Designing a minibinder against a PAS domain-containing protein

Target sequence: MINRFEPSDPLRQILDSAVDTGIITMDTEGSVTGWSAGARNLLGWAEEEMVGQTLASVFPSEEGGSTLFEAEIANARSHGRGGGEGWRLRKDGTRIWAVGETTPLYDGPGNLTGFVKILRDRTEQRTVELRLMEQTRALTILNRAAAALARENDLEKLVQVVTDAGVS

Starting binder sequence: WRDWSEDRLFQIIEAFFKFEFDFYKKDGDGSKSDKSFDRLFDLFRKYFGGSDDSEEFIEFLEKFKKKRKE

Co-folded model of the target and the binder:
């Protein structure tokens, strides 16, 4: 006997302690069977709203919608891993840039029993990355322009030196 | 959370830490990753520390946690 808790109490406490990471379990058909506090924090949906549903509502149509979710599950089933990076929808319609991975779960004999999806919000990091890329591009353009102007000035100075020598 | 077992929990925990390890390698935001990692690890150790299988897994994670801080 390990403790004074019901078996589900330790599982819930452990998994819900990851408040910034979504932990979502699904059955073999992709229907949600577990939804951590982190998943609620990231996506806005409560456990009771999502258990029994698929994650189709989380995938915006411009990312492929339910087709992208289904591909993620298919990849997890076929290759042991699915997922990626992209925009995901919260309950309130706002978006986060999320990174996630879906992997299969097995029973003792090795039969597939479902999947687990781990999910993190990378919106802030993504924003910083895009600003740095924009700044780098701007600096590259400025450096090329400065080099071109310097080259033109050198040519003008050379022409002036030749002219001033008065050689005819 | 329908059915659970220690095997199910270990599979979920393994997936979580493997993901967090990959996230840490790419991450300029390590303090958030550290907090979720540390919280979940400490509770896992509290409830499952002492079994032979979990102790070996816990020692591996301790070394990984230490490397992340260096």
């Amino acid at each position: 006997m390990i403790n004074r808790f019901e078996p589900s109490d330790p599982l819930r406490q452990i998994l819900d302690s990851a408040v910034d990471t979504g932990i979502i379990t699904m059955d073999t058909e992709g229907s949600v069977t577990g939804w951590s506090a982190g998943a609620r924090n990231l996506l806005g949906w409560a456990e009771e709203e999502m258990v029994g549903q698929t994650l189709a509502s989380v995938f915006p149509s411009e990312e492929g919608g339910s087709t992208l979710f289904e591909a993620e599950i298919a990849n997890a089933r076929s290759h042991g891993r699915g997922g990626g990076e992209g925009w995901r929808l919260r309950k309130d319609g706002t978006r986060i840039w999320a990174v996630g991975e879906t992997t299969p779960l097995y029973d003792g004999p090795g039969n597939l029993t479902g999947f687990v999806k781990i999910l993190r919000d990378r919106t802030e990091q993504r924003t910083v990355e895009l600003r740095l890329m924009e700044q780098t591009r701007a600096l590259t353009i400025l450096n090329r322009a400065a080099a071109a102007l310097a080259r033109e000035n050198d040519l003008e100075k050379l022409v002036q030196v030749v002219t001033d020598a008065g050689v005819s | 959370w329908r059915d659970w077992s220690e095997d199910r929990l270990f599979q979920i925990i393994e997936a979580f830490f493997k993901f967090e390890f990959d996230f840490y390698k790419k991450d300029g935001d390590g303090s958030k990753s550290d907090k979720s990692f540390d919280r979940l690890f400490d509770l896992f150790r509290k409830y499952f520390g002492g079994s032979d299988d979990s102790e070996e897994f816990i020692e591996f994670l301790e070394k990984f946690k230490k490397k992340r801080k260096e």

The target is a PAS domain-containing protein from Pseudomonadota, possibly just one domain of it. Its site combines a helix carrying Leu11, Ile14 and Leu15, a loop from Ala18 to Thr21, and strands presenting Ile23, Val99, Ile118 and Arg120. The 70-residue binder meets it with an N-terminal loop and two helices. Every structure here is computed, and every effect comes from comparing modelled interfaces, not from measurement.

Changes are always to the binder. Each mutant is built from and compared with the baseline, meaning the best design so far.

1. Is the W4L, Y47L, F48V mutant worse at binding than the starting baseline? Result: No, it is predicted to be about equivalent, and is not kept. In the binder's loop, Leu4 retains the tryptophan's contact with target Leu11 and adds Arg12 and Leu15. In helix 2, Leu47 loses the tyrosine's hydrogen bond to target Gln13, and Val48 no longer reaches target Ile14. Gains and losses may cancel.

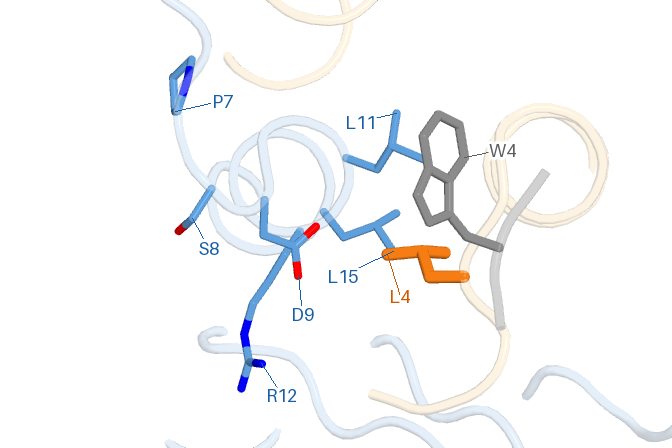
W4L beside target Leu11, Arg12 and Leu15, with the old side chain gray, the new one orange and target residues blue. In every panel, a dashed line is a polar contact in that particular model; the text goes by what most predictions agree on, which may be fewer bonds.

2. Should L9Q with D27N be avoided? Result: Not necessarily; the pair is computed to be neutral, so the baseline stays. Both sit in binder helix 1. Gln9 leans on target Leu11 as leucine does, and Asn27 hydrogen-bonds to target Arg122, where the aspartate has no lasting contact. The binder also shifts, losing some helix 2 contacts, which may offset the new bond.

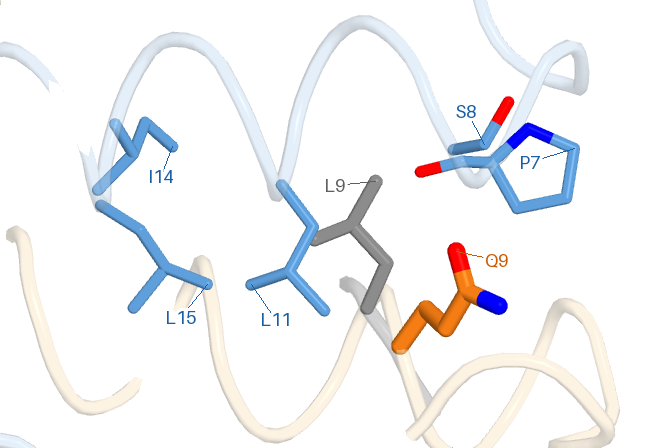
L9Q with target Leu11, Ile14 and Leu15.

3. Are K18R and F19Y likely to hurt the interaction? Result: Yes, predicted binding weakens, and both are dropped. In binder helix 1, Arg18 only grazes the target. Tyr19 hydrogen-bonds to the backbone of target Val99 but lacks the phenylalanine's contact with target Leu119. Nearby, binder Phe16 loses target Ala18 and Ile23. Making room for the hydroxyl may disturb the helix's fit, though neither change is tested alone.

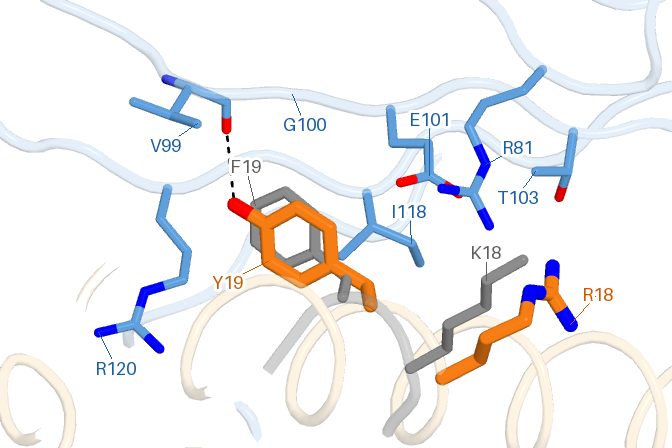
F19Y and K18R with target Arg81, Val99, Glu101, Thr103 and Ile118.

4. Does binding get worse or better with F16L and E20Q? Result: Most likely neither, by prediction, and the baseline stands. In binder helix 1, the smaller Leu16 holds target Ile23 and Ile118 but gives up Ala18 and Thr21. Gln20 replaces the salt bridge to target Arg120 with a hydrogen bond and loses the bond to Thr21. A hydrophobic side chain at 16 and a neutral hydrogen-bond acceptor at 20 appear sufficient.

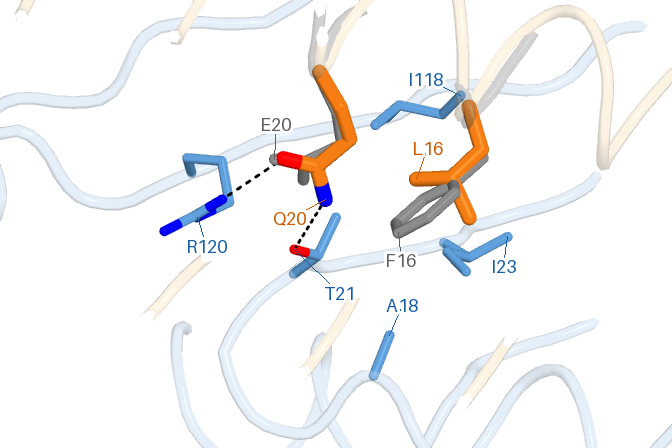
F16L and E20Q among target Ala18, Thr21, Ile23, Ile118 and Arg120.

5. Is the R2K, F19Y, R39M mutant a weaker binder than the baseline? Result: Yes, it is modelled as weaker and set aside. Lys2 in the binder's loop forms a backbone hydrogen bond with target Thr33, and Met39 in helix 2 keeps contact with target Ser17. Tyr19 again bonds to the target's Val99 backbone, while binder Phe16 loses target Ile23 and binder Glu20 its bond to target Thr21. The resemblance to mutant 3 casts suspicion on the tyrosine.

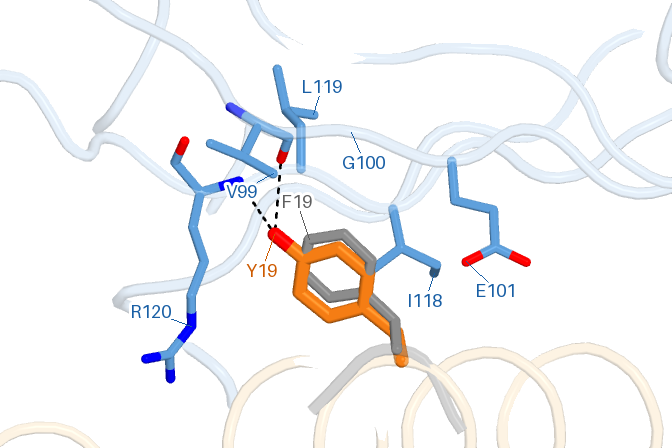
F19Y beside target Val99, Gly100, Ile118 and Leu119.

6. Should F16L, F23M and S33L be avoided? Result: Not necessarily; predicted binding is about level, and the baseline is unchanged. In binder helix 1, Leu16 still meets target Ile23 and Ile118, while Met23 keeps target Val99 and Arg122 but loses Arg120. Leu33 in helix 2, like the serine, only brushes target Arg120. Neither aromatic ring seems essential when its replacement is hydrophobic.

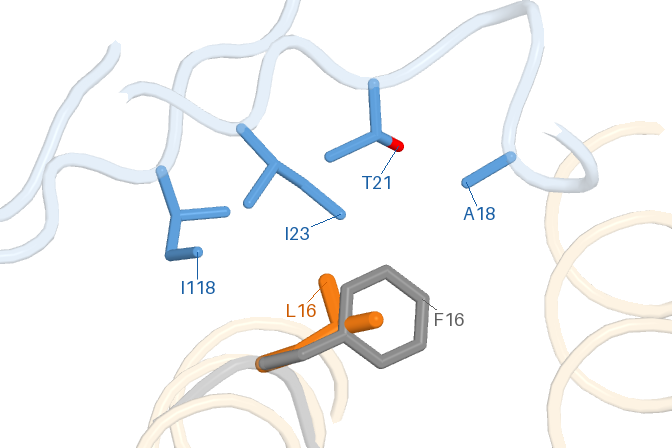
F16L with target Ala18, Thr21, Ile23 and Ile118.

7. Would I13Y and E20R be likely to harm the interaction? Result: Yes, the predicted loss is large, and the mutant is discarded. The binder cannot be placed reliably, so its new contacts are unknown. In the baseline's helix 1, Ile13 lightly touches target Ile14 and Leu15, and Glu20 pairs with target Arg120. An arginine facing that arginine could be repelled, and a bulky tyrosine could crowd the target helix.

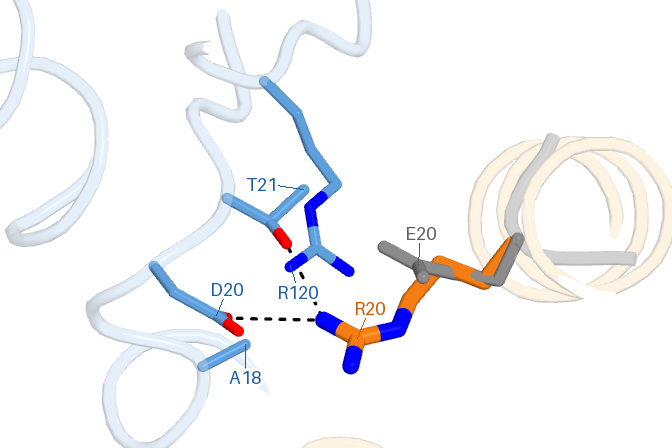
E20R with target Asp20, Thr21 and Arg120.

8. Is binding better or worse with R39K and L40H? Result: Neither is expected, so the baseline remains. In binder helix 2, Lys39 gives up the arginine's contact with target Ser17. His40 trades the leucine's contact with target Ile14 for one with Ala18 and a hydrogen bond to the Ser17 backbone. This polar contact may compensate for the lost hydrophobic one.

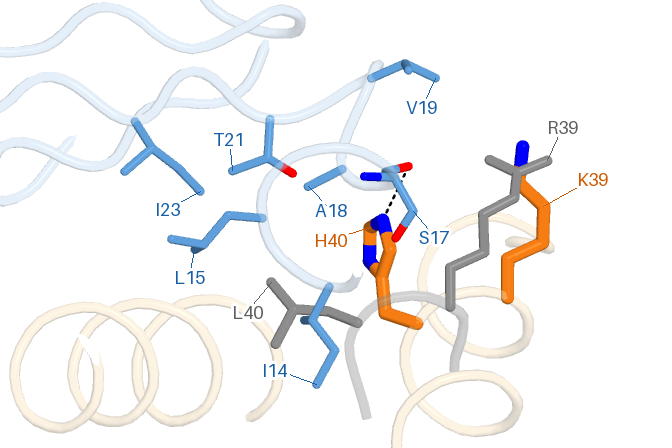
L40H and R39K near target Ile14, Ser17 and Ala18.

9. Is the D7E, R8E, S36D mutant worse at binding than the baseline? Result: No, it is predicted to be better and becomes the new baseline. In binder helix 2, Ser36 simply rests against target Ala18, whereas Asp36 also hydrogen-bonds to the backbone of target Val19, Asp20 and Thr21 and to the Thr21 side chain. A carboxylate suits a loop's exposed NH groups, apparently enough to tolerate the like charge of target Asp20. In helix 1, Glu7 reaches target Gly108 and Glu8 bonds to target Thr113, so the credit may be shared.

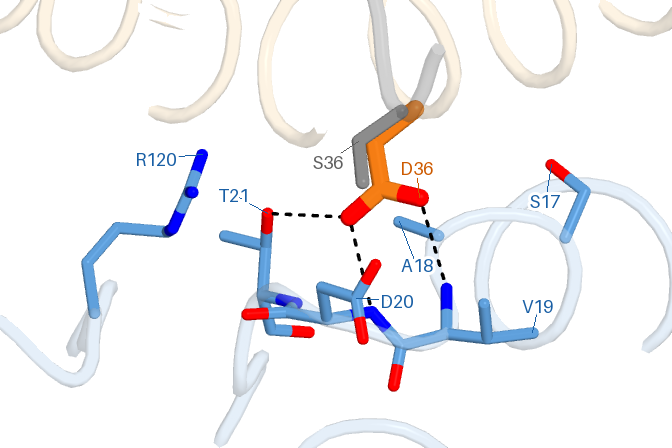
S36D beside target Ala18, Val19, Asp20 and Thr21.

10. Should R2P, D27N and K32N be avoided? Result: Not necessarily; they are neutral as modelled, and are not carried forward. Pro2 in the binder's loop still touches target Thr33. In helix 1, Asn27 turns a salt bridge with target Arg122 into a hydrogen bond but removes a negative charge near target Glu129, plausibly an even trade. Asn32 in helix 2 only skims target Asp20, which the lysine lies against.

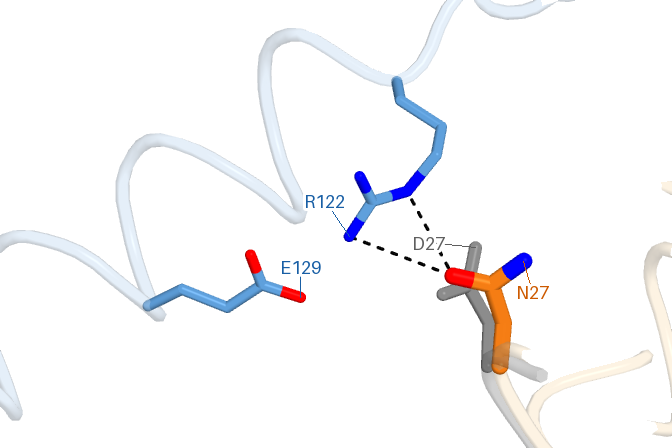
D27N with target Arg122 and Glu129.

11. Are F19Y, D22N and F44Q likely to hurt binding? Result: Yes, computed binding is far worse, and the baseline stays. No dependable placement of the binder emerges. In the baseline's helix 1, Phe19 lies across the target strands and Asp22 sits near the like-charged target Glu101. Phe44 in helix 2 hardly reaches target Ile14 and may mainly support the binder's own core. A polar residue there could compound the suspected cost of Tyr19.

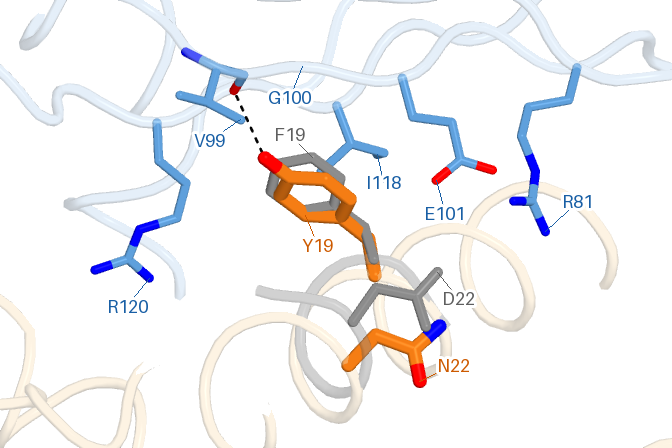
F19Y and D22N with target Arg81, Val99, Glu101 and Ile118.

12. Does binding get worse or better with R2N and L43E? Result: Most likely neither, according to the prediction, and neither change is kept. Asn2 loosens the binder loop's contact with target Thr33. In helix 2, Glu43 meets target Ile14 as the leucine does, perhaps using its carbon stem while its charge stays in water.

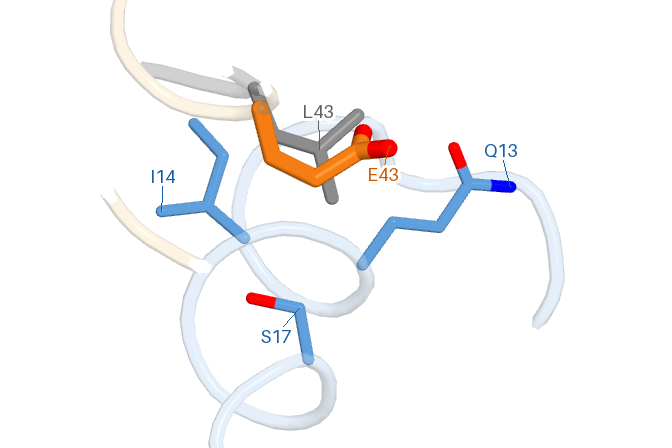
L43E near target Gln13, Ile14 and Ser17.

13. Does the L9F, F48P mutant bind less well than the baseline? Result: No, it is predicted to be roughly equivalent, so the baseline holds. The larger Phe9 in binder helix 1 extends its reach from target Leu11 to Ile14 and Leu15. In helix 2, Pro48 loses target Ile14, and neighbouring Tyr47 loses its bond to target Gln13. What one helix gains, the other may surrender.

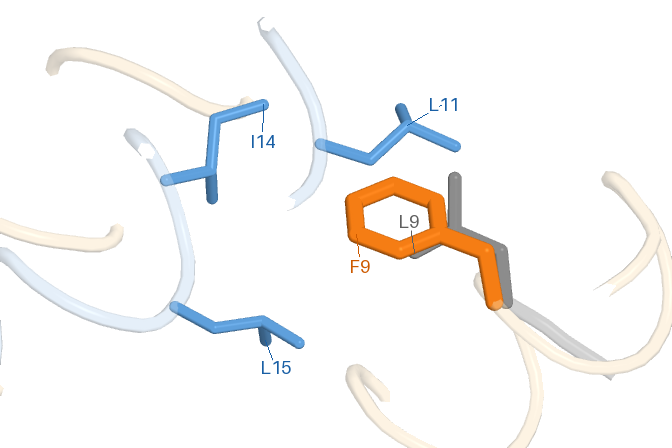
L9F beside target Leu11, Ile14 and Leu15.

14. Should L9Q with F23M be avoided? Result: No, the pair boosts predicted binding and joins the baseline. In binder helix 1, Gln9 keeps target Leu11, while Met23 keeps target Val99 but loses Arg120. Binder Ile13 now settles against target Leu11 and Ile14, and binder Glu8 reaches target Asp107. The helix may sit better, since the changed residues' own contacts do not explain the gain. Each change appears in an earlier neutral mutant, so context seems to matter.

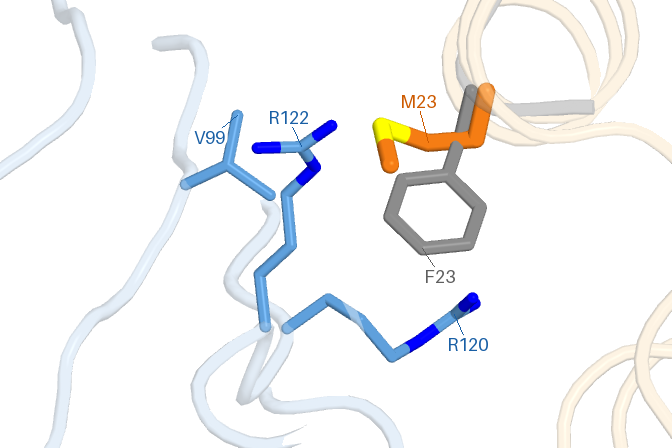
F23M with target Val99, Arg120 and Arg122.

15. Is the interaction likely to suffer from M23E, K26W and L40W? Result: Yes, it is predicted to weaken greatly, and all three are dropped. In binder helix 1, charged Glu23 loses the hydrophobic target Val99, and Trp26 forfeits the lysine's salt bridge to target Glu85. In helix 2, Trp40 loses the leucine's hold on target Ile14, Leu15 and Ser17. Binder Ile12 also leaves target Leu15 and Thr25, suggesting a wider disturbance, perhaps from the added bulk.

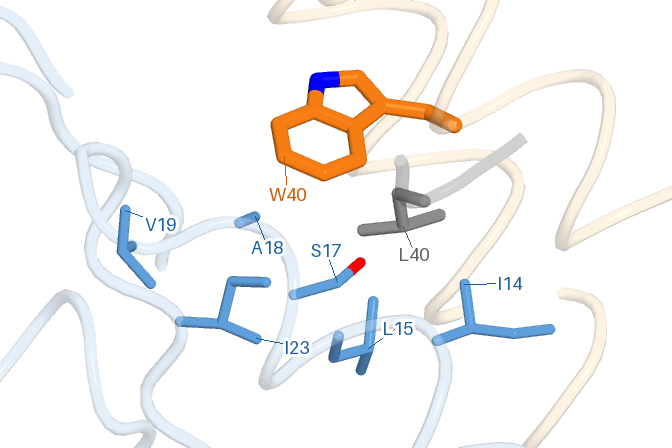
L40W among target Ile14, Leu15, Ser17 and Ala18.

16. Do F16N and S33A make binding worse or better? Result: Much worse, by prediction, so the baseline stays. In binder helix 1, Phe16 presses against target Ala18, Thr21 and Ile23, whereas the small, polar Asn16 scarcely reaches this patch. Ala33 in helix 2 cannot make the serine's hydrogen bond to target Arg120. Because leucine is tolerated at 16, lost hydrophobic contact is a likely cause, although the two changes are not separated.

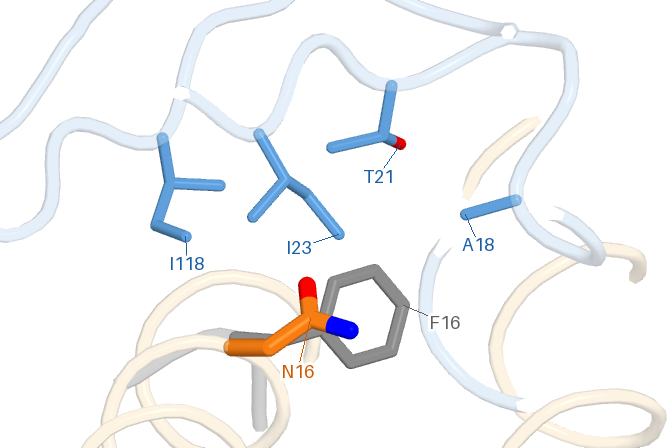
F16N with target Ala18, Thr21, Ile23 and Ile118.

The best design overall is mutant 14, which carries D7E, R8E, L9Q, F23M and S36D. Its interface is modelled with confidence, and it is predicted to bind far better than the start.

Final binder sequence: WRDWSEEEQFQIIEAFFKFEFDMYKKDGDGSKSDKDFDRLFDLFRKYFGGSDDSEEFIEFLEKFKKKRKE

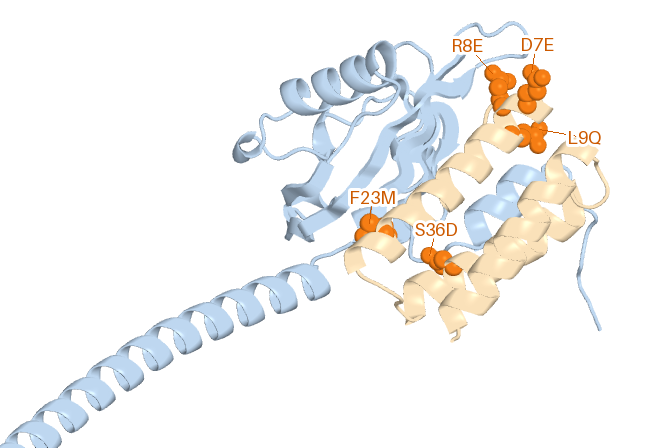
The final complex, with the target pale blue, the binder pale orange and side chains that differ from the start as orange spheres.

What does this target want from a binder? The predictions favor a hydrophobic face on helix 1, with Ile12, Phe16, Phe19 and Met23 covering target Leu15, Ile23, Ile118 and Val99. Leucine can serve at binder position 16, while 19 is best left as phenylalanine. Binder Trp1 lies against target Gly34 and Trp35 but is never varied. On helix 2, Leu40, Leu43, Tyr47 and Phe48 gather around target Ile14, and each accepts some substitution.

Around this core, the predictions favor polar partners: aspartate at binder position 36 for the backbone of the target's Val19 to Thr21 loop, glutamate at 8 for target Thr113, and glutamate or glutamine at 20 for target Arg120. They argue against tyrosine at binder position 19, asparagine at 16 and arginine at 20, and suggest caution with bulky rings at 13, 26 and 40, a charge at 23, or a polar residue at 44. Since every mutant combines changes, each of these preferences is an inference.